# Fitting a nanobody to a TRASH domain-containing protein

A surface that mixes charged and oily side chains asks a binder to cover the nonpolar parts without stranding any charge away from water or a partner. The site on this TRASH domain-containing protein, from the Terrabacteria group, posed that problem: a methionine-bearing loop lay beside a helical stretch rich in lysine and arginine. Every structure and binding effect described here came from computation, and none was measured.

Target sequence: MGKTIALAVMAAFLAGGALAGPKDKSKPIAKLTEVTVCPMMGNKVVGQGGGTATFKNYRVHFCCSGCKPAFETLTAAEKERKIKIALKKQNKKS

Starting nanobody: QVQLVESGGGLVQAGGSLRLSCAASGLPLSFYATGWFRQAPGKEREFVAAIIGKNKTKYADSVKGRFTISRDNSKNTQYLQMNSLKPEDTAVYYCAASDDYDSLEEEDAHYWGQGTQVTVSS

Predicted structure:
């Protein structure tokens, strides 16, 4: 009785195995979240600045021409941390 | 593959000077808030100095006027010049960097060196 339940649970997890990342890449995203504080140097970006990059569901704005290339060298985990910090700054009332 | 490596620690008499270096690899320091913390035996790690934003410096009150932090971005290295050293400055000194360009808080510092010992004898 316990062995068949464990076997069924493992089979159910096969559907989950496809799973890190592909969903985001296969769906058009009608809305990107705009990140308007530069994640590299913390400046609010006005106008064109140093360009933009798309990462997951974000459009990231850069304050300087060196910021975009530097951001693009970061790992996905590093990009996420810097974007989270930039969004906190962007969304502060003060 | 990020590495912060401290050097320049050692034994010095009170009133003496040391210059600590922190060489970074895998991480361009110019895009981070960077600085120094220290931990004396039996005490909590405490803030010493930071470079925040483009060139703002901050210091703990206990080191103001004696310590100077600087950074050479072409060498990807930061420095702590420590003058007028006191026995109370005895600690392991740690180089640190924060993903937040504007702030170096201990809980937010993601990158740490292994530390260098500074011992100030009376």
């Amino acid at each position: 009785m316990g062995k068949t339940i464990a076997l069924a649970v493992m089979a159910a997890f096969l559907a989950g195995g496809a799973l890190a990342g592909p969903k985001d890449k296969s769906k058009p995203i009608a809305k990107l979240t705009e990140v308007t504080v530069c994640p590299m140097m913390g400046n609010k970006v006005v106008g064109q600045g140093g360009g933009t990059a798309t990462f997951k569901n974000y459009r990231v704005h850069f304050c300087c021409s060196g910021c975009k290339p530097a951001f693009e060298t970061l790992t996905a985990a590093e990009k996420e941390r810097k974007i989270k910090i930039a969004l906190k700054k962007q969304n502060k009332k003060s | 593959q990020v590495q912060l490596v401290e050097s320049g620690g050692g034994l010095v008499q009170a009133g003496g000077s040391l210059r600590l270096s922190c060489a970074a690899s895998g991480l361009p320091l110019s895009f981070y808030a960077t600085g120094w913390f220290r931990q004396a035996p039996g005490k909590e790690r405490e803030f010493v100095a930071a470079i925040i934003g483009k060139n703002k410096t901050k210091y703990a009150d206990s080191v103001k006027g004696r310590f100077t932090i600087s950074r050479d971005n072409s060498k990807n290295t930061q420095y702590l010049q420590m003058n007028s050293l006191k026995p109370e400055d005895t600690a392991v000194y740690y180089c640190a960097a924060s993903d937040d360009y504007d702030s170096l808080e201990e809980e937010d510092a993601h990158y740490w060196g292994q530390g260098t010992q500074v011992t100030v004898s009376s």

Residues are numbered sequentially along each chain, without an antibody numbering scheme. The nanobody initially met the target through two loops, CDR1 (Phe31 and Tyr32) and CDR3 (Asp99 to Asp102, His110 and Tyr111). Each candidate carried swaps in the nanobody and was compared with the baseline, the best design up to then.

## Trp100

The first candidate had tryptophan in place of Asp100, which lay against the target's Ile85 and formed a salt bridge with its Lys89. It was predicted to bind far worse, and no reliable complex emerged. A bulky, neutral ring probably could not substitute for a compact carboxylate beside the lysine.

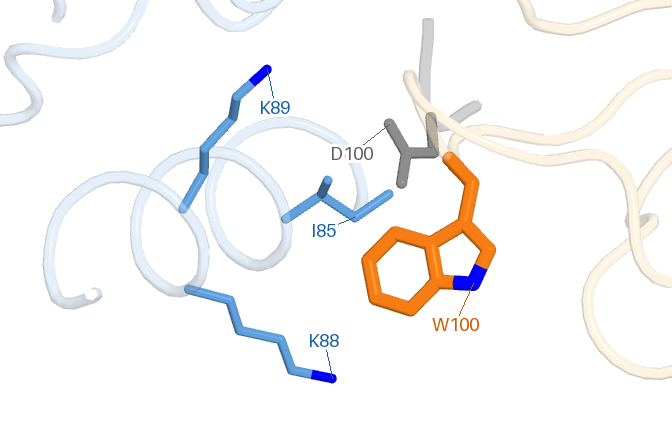
Tryptophan (orange) in place of Asp100 (gray), with the target's Ile85, Lys88 and Lys89 (blue). These views use one predicted model apiece and draw its polar contacts as dashes; the discussion ignores those that don't recur across predictions.

## Met30, Asp58 and Val101

Methionine went in place of Ser30, aspartate in place of Lys58 and valine in place of Tyr101. Only the tyrosine had a steady partner, the target's Met41. Predicted binding was stronger, and this became the baseline. Val101 still covered Met41, Met30 grazed it, and Asp58 stayed clear, while the nanobody's Asp102 settled against target Lys89. A smaller neighbor may have given Asp102 room, though no swap could be credited alone.

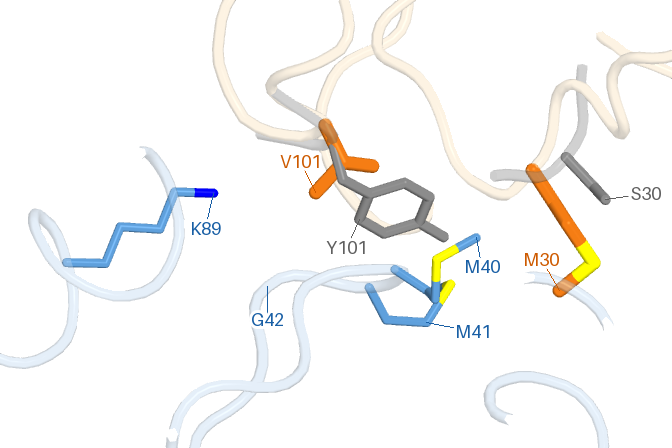
Valine in place of Tyr101 and methionine in place of Ser30, with target Met40, Met41 and Lys89.

## Gln32, Trp100 and Met101

This candidate combined glutamine in place of Tyr32, tryptophan in place of Asp100 and methionine in place of Val101. The old residues touched the target's Lys82, Ile85 and Lys89, and Met41, respectively. The set was computed to be highly unfavorable, with no dependable pose. Trp100 had done as much alone, so little could be learned about its companions.

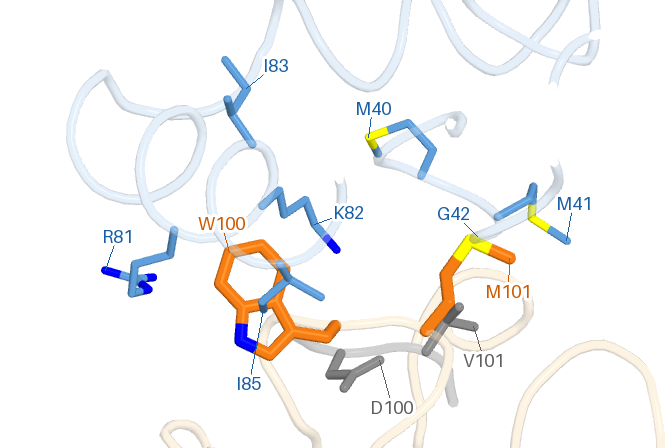
Tryptophan in place of Asp100 and methionine in place of Val101, overlaid on the baseline pose near target Met41, Lys82 and Ile85.

## Pro57, Tyr101 and Tyr110

Proline went in place of Thr57, which had no steady contact, tyrosine in place of Val101, beside target Met41, and tyrosine in place of His110, which packed and hydrogen-bonded with target Arg81. The swaps were predicted to weaken binding. Both tyrosines kept the packing and Pro57 stayed clear, but the hydrogen bond disappeared, as did Asp102's packing against Lys89. Renewed bulk at 101 was one possible cause.

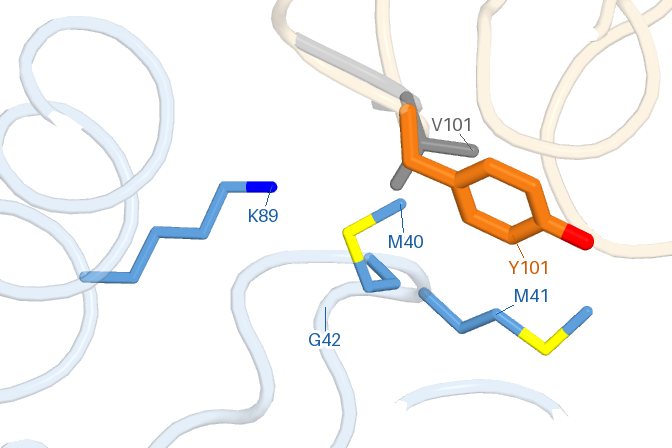
Tyrosine in place of Val101, with target Met40, Met41, Gly42 and Lys89.

## Ser100, Ser102 and Glu111

Serines went in place of Asp100 and Asp102, both salt-bridged to target Lys89, and glutamate in place of Tyr111, which hydrogen-bonded to target Glu78. Predicted binding was far weaker, and the binding mode was uncertain. Lys89 had probably lost its countercharges, and Glu111 may have repelled Glu78.

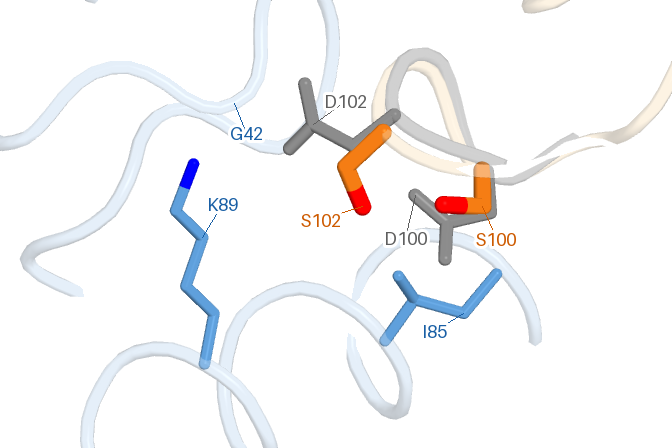
Serines in place of Asp100 and Asp102, with target Gly42, Ile85 and Lys89.

## Leu101

With leucine in place of Val101, which rested on target Met41, the nanobody was predicted to bind worse. Leucine still reached Met41, but Asp102 stopped packing against Lys89, as it had with Tyr101. This isolated swap suggested that a compact side chain at 101 suited the loop better.

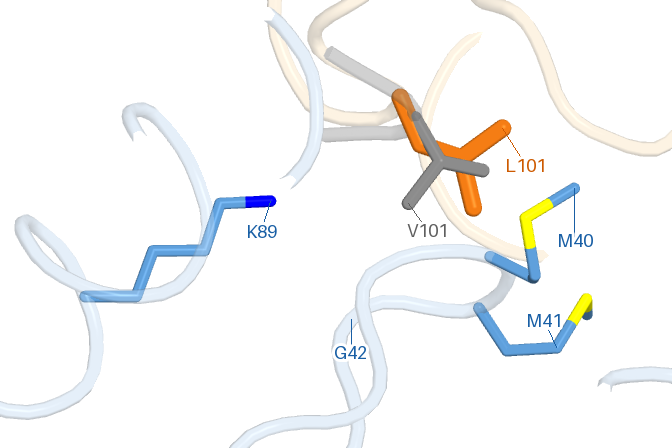
Leucine in place of Val101, with target Met40, Met41, Gly42 and Lys89.

## Tyr31, Asp32 and Tyr101

Phe31 nestled among the target's Met40, Met41 and Ala70, its backbone hydrogen-bonded to Lys82. This candidate put tyrosine in its place, aspartate in place of Tyr32, on target Lys82, and tyrosine in place of Val101, on Met41. The combination was computed to be very unfavorable and gave no trustworthy pose. Earlier designs had docked with Tyr101, which cast suspicion on the CDR1 swaps.

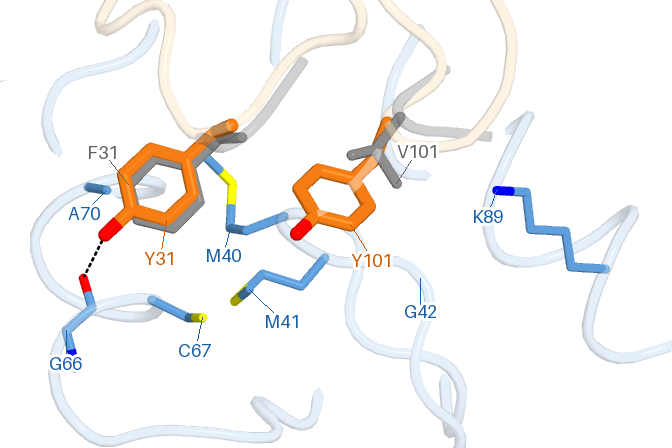
Tyrosines in place of Phe31 and Val101, with target Met40, Met41, Cys67 and Ala70.

## Leu31, Thr101 and Val111

Leucine went in place of Phe31 and threonine in place of Val101, both on the target's methionine patch, with valine in place of Tyr111, the partner of target Glu78. These were predicted to weaken binding greatly, and no convincing complex formed. Thinner nonpolar cover and the missing tyrosine hydroxyl could each have contributed.

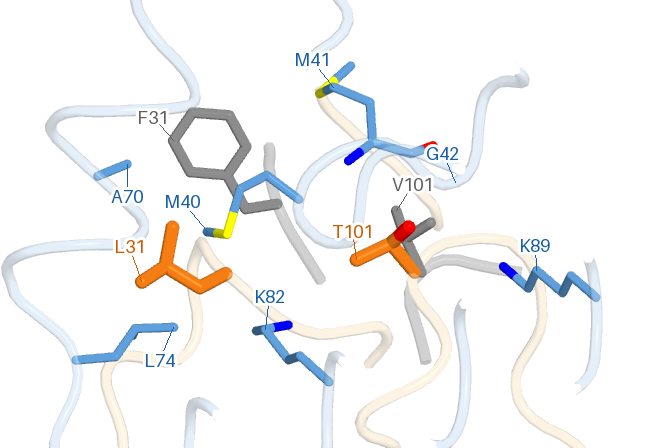
Leucine in place of Phe31 and threonine in place of Val101, with target Met40, Met41 and Ala70.

## Arg28

The next candidate had arginine in place of Pro28, a CDR1 residue without a steady target partner. It was predicted to bind better and became the baseline. Arg28 found no lasting partner either, so its contacts did not explain the gain. Removing proline's backbone constraint may have helped the loop settle.

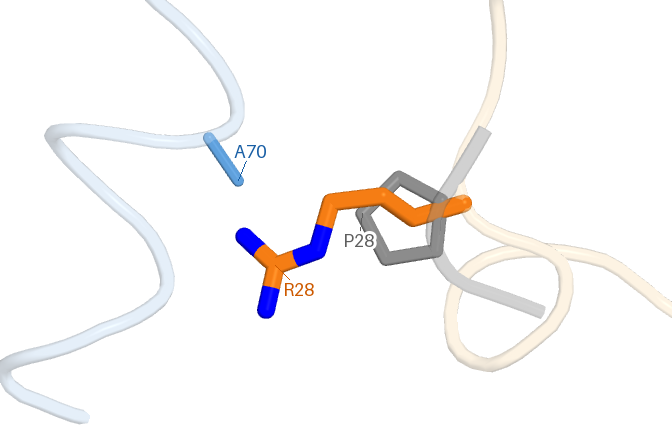
Arginine in place of Pro28, with target Ala70.

## Asn32, Arg100 and Arg111

Asparagine went in place of Tyr32, on target Lys82, and arginines in place of Asp100, on target Ile85 and Lys89, and Tyr111, now hydrogen-bonded to target Glu78 and Arg81. Predicted binding was much weaker, with no reliable placement. Positive charges facing Lys89 and Arg81 were likely repelled.

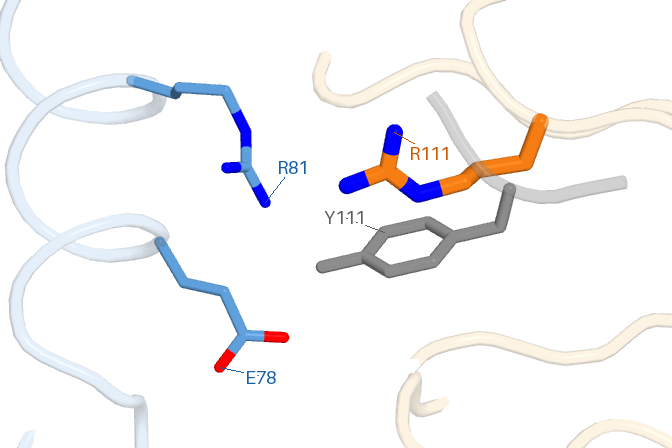
Arginine in place of Tyr111, with target Glu78 and Arg81.

## Tyr99

Asp99 packed against and salt-bridged the target's Arg81, while its backbone hydrogen-bonded to Lys82. Tyrosine in its place was computed to be strongly unfavorable. The ring kept the backbone bond and spread across Glu78, Arg81, Lys82 and Ile85. However, the salt bridge vanished, along with His110's packing and Tyr111's hydrogen bond to Arg81. Broader contact apparently could not repay the disruption around that arginine.

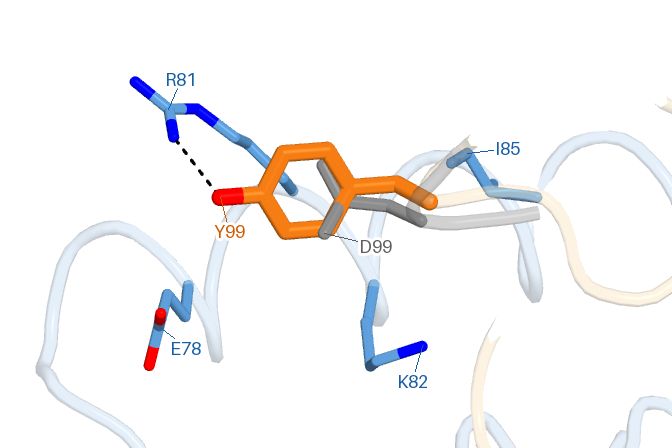
Tyrosine in place of Asp99, with target Glu78, Arg81, Lys82 and Ile85.

## Tyr31, Thr32 and Leu111

Tyrosine went in place of Phe31, on the target's methionines, threonine in place of Tyr32, on target Lys82, and leucine in place of Tyr111, bonded to target Glu78 and Arg81. This candidate was predicted to bind much worse. Tyr31 preserved the phenylalanine's contacts, but Thr32 and Leu111 had no steady ones, and His110 stopped packing on Arg81. Losing the two original tyrosines seemed the likelier cause.

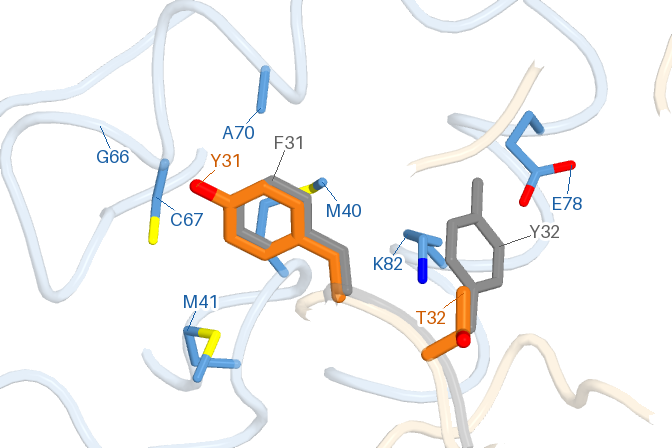
Tyrosine in place of Phe31 and threonine in place of Tyr32, with target Met40, Met41, Ala70 and Lys82.

## Tyr110

Tyrosine in place of His110, which packed and hydrogen-bonded with target Arg81, was now tried alone. Predicted binding was about the same, and the baseline kept histidine. Tyrosine made both interactions here, suggesting that either polar ring could serve.

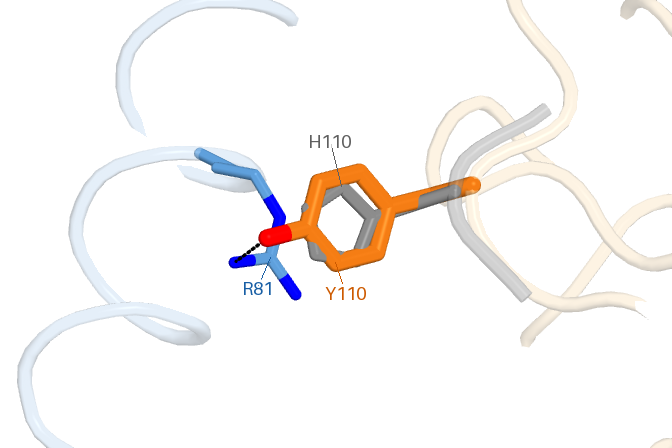
Tyrosine in place of His110, with target Arg81.

## Trp31, Ala32 and Ala100

Tryptophan went in place of Phe31, on the target's methionines, with alanines in place of Tyr32, on target Lys82, and Asp100, on target Ile85 and Lys89. Predicted binding was far weaker. The nanobody shifted: Trp31 missed Met41, Ala32 lost contact and Ala100 merely brushed Ile85, while Asp102, His110 and Tyr111 also shed interactions. New hydrogen bonds, from the nanobody's Gly26 to target Arg81 and its Arg28 to target Thr73, apparently could not compensate.

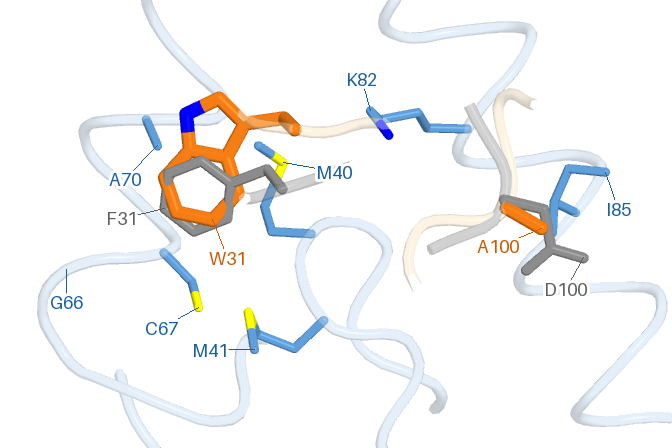
Tryptophan in place of Phe31 and alanine in place of Asp100, with target Met40, Met41, Ala70 and Ile85.

## Met31, Leu102 and His111

This candidate had methionine in place of Phe31, on the target's methionines, leucine in place of Asp102, paired with target Lys89, and histidine in place of Tyr111, bonded to target Glu78 and Arg81. The trio was predicted to weaken binding sharply. Met31 lost Met41, Leu102 lay against target Gly42 and Lys89 without a salt bridge, and His111 only skimmed Arg81. The cost was plausibly shared.

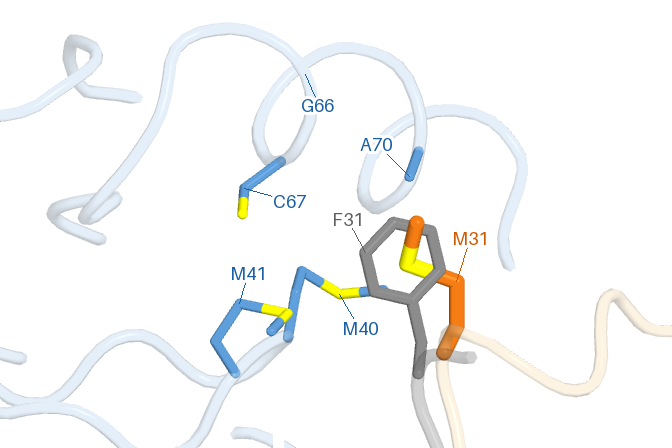
Methionine in place of Phe31, with target Met40, Met41, Cys67 and Ala70.

## Ile29, Asn102 and Tyr110

Isoleucine went in place of Leu29, which had no steady contact, asparagine in place of Asp102, paired with target Lys89, and tyrosine in place of His110, on target Arg81. The result was computed to be unfavorable. Ile29 stayed clear, Asn102 only grazed target Met41, Gly42 and Lys89, and Tyr110 packed without its hydrogen bond, although Arg28 reached target Ala70. Since Tyr110 alone had been neutral, the lost charge at 102 was the leading suspect.

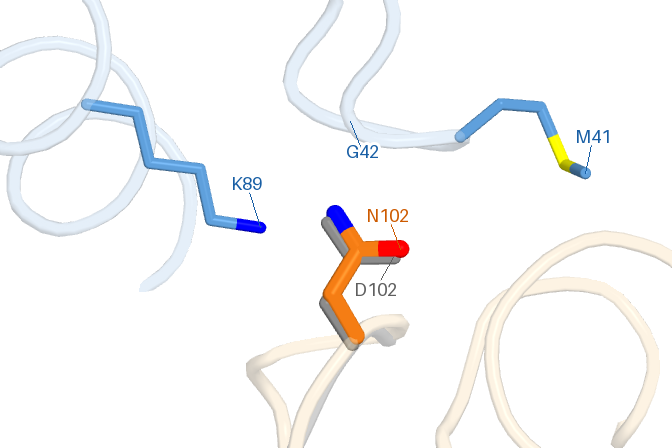
Asparagine in place of Asp102, with target Met41, Gly42 and Lys89.

## Trp99, Trp110 and Ser111

Tryptophans went in place of Asp99 and His110, and serine in place of Tyr111. All the old residues engaged target Arg81, with Tyr111 also reaching Glu78. The candidate was predicted to bind far worse. Trp99 spread over the helix as Tyr99 had, while Trp110 and Ser111 made no steady contact. Stripping Arg81 of its polar partners was the likely reason.

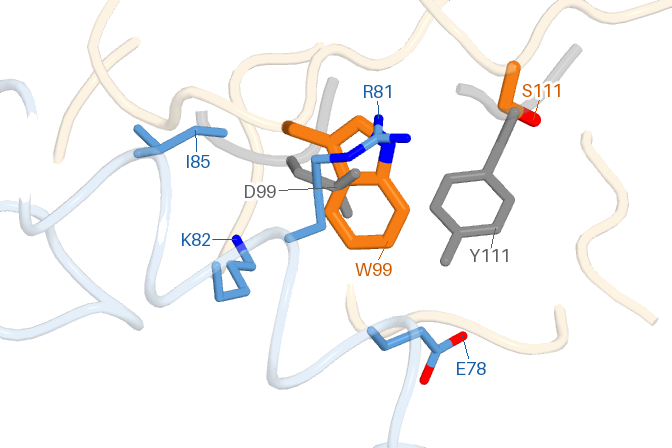
Tryptophan in place of Asp99 and serine in place of Tyr111, with target Glu78, Arg81, Lys82 and Ile85.

## Ile29, Asn52 and Thr105

Isoleucine went in place of Leu29, asparagine in place of Ile52 and threonine in place of Glu105, none of which steadily touched the target. Together they were predicted to strengthen binding, giving a new baseline. The new residues also stayed clear, but the nanobody's Lys54 now packed on target Met41 and hydrogen-bonded to its backbone and to target Asn43. Asp102's packing and Tyr111's bond to Glu78 lapsed. Asn52 may have repositioned CDR2, though it was never tested alone.

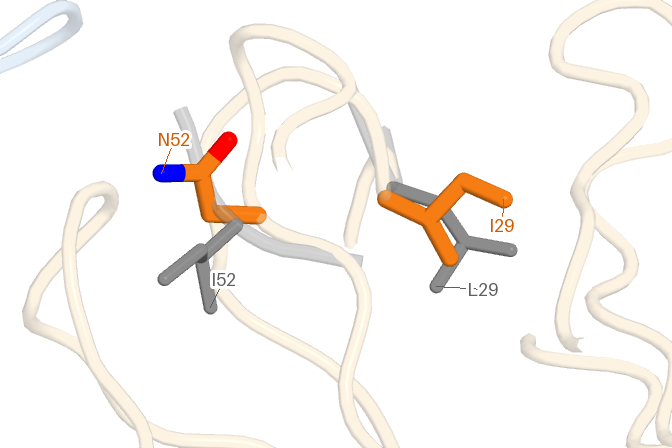
Isoleucine in place of Leu29 and asparagine in place of Ile52, with no target residue near enough to draw.

## Phe28, Phe99 and Glu100

Phenylalanines went in place of Arg28, which brushed target Ala70, and Asp99, paired with target Arg81, with glutamate in place of Asp100, on target Ile85 and Lys89. Predicted binding was much weaker. Phe28 grazed target Thr73, and Glu100 kept its salt bridge but left Ile85. Phe99 packed on the helix without pairing with Arg81, and His110 and Tyr111 lost their hold on that arginine, though Tyr111 regained Glu78. The resemblance to Tyr99 implicated position 99.

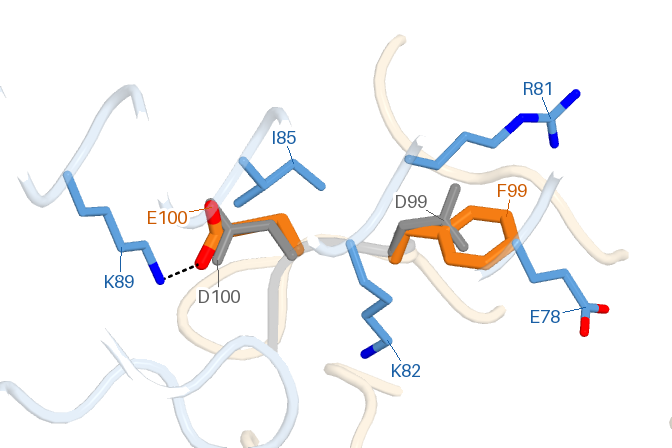
Phenylalanine in place of Asp99 and glutamate in place of Asp100, with target Arg81, Lys82, Ile85 and Lys89.

## The resulting design

The best design carried Arg28, Ile29, Met30, Asn52, Asp58, Val101 and Thr105. It was predicted to bind far better than the start, with a confidently modelled interface.

Final nanobody: QVQLVESGGGLVQAGGSLRLSCAASGLRIMFYATGWFRQAPGKEREFVAAINGKNKTDYADSVKGRFTISRDNSKNTQYLQMNSLKPEDTAVYYCAASDDVDSLTEEDAHYWGQGTQVTVSS

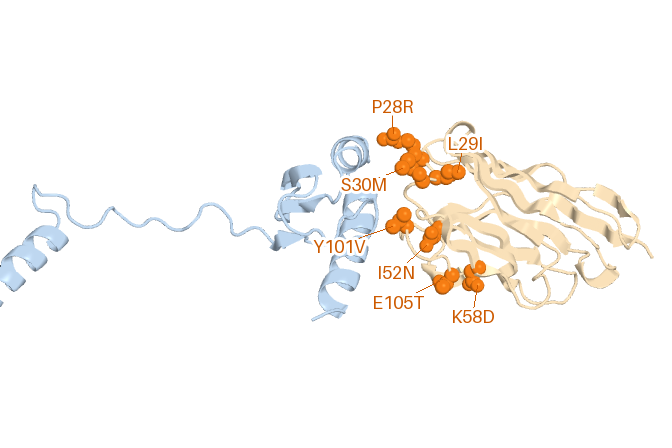
The final complex, with the target pale blue, the nanobody pale orange and side chains that differ from the start as orange spheres.

## What this target wants from a binder

On the target's helix, the predictions favored aspartates: Asp99 facing Arg81, and Asp100 and Asp102 facing Lys89. They favored keeping Tyr32 against Lys82, and polar rings beside Arg81, with histidine or tyrosine at 110 and tyrosine at 111.

On the target's methionine loop, they favored Phe31 across Met40, Met41 and Ala70, a compact valine at 101, and Lys54 positioned to hydrogen-bond with Asn43 and the Met41 backbone. Evidence for 31, 32, 54, 102 and 111 came only from combined swaps and was less certain.

The predictions argued against aromatic rings at 99, tryptophan at 100, extra bulk at 101 and removing the acidic charges. They favored preserving those salt bridges while exploring nearby positions with little direct contact, where most of the retained swaps lay.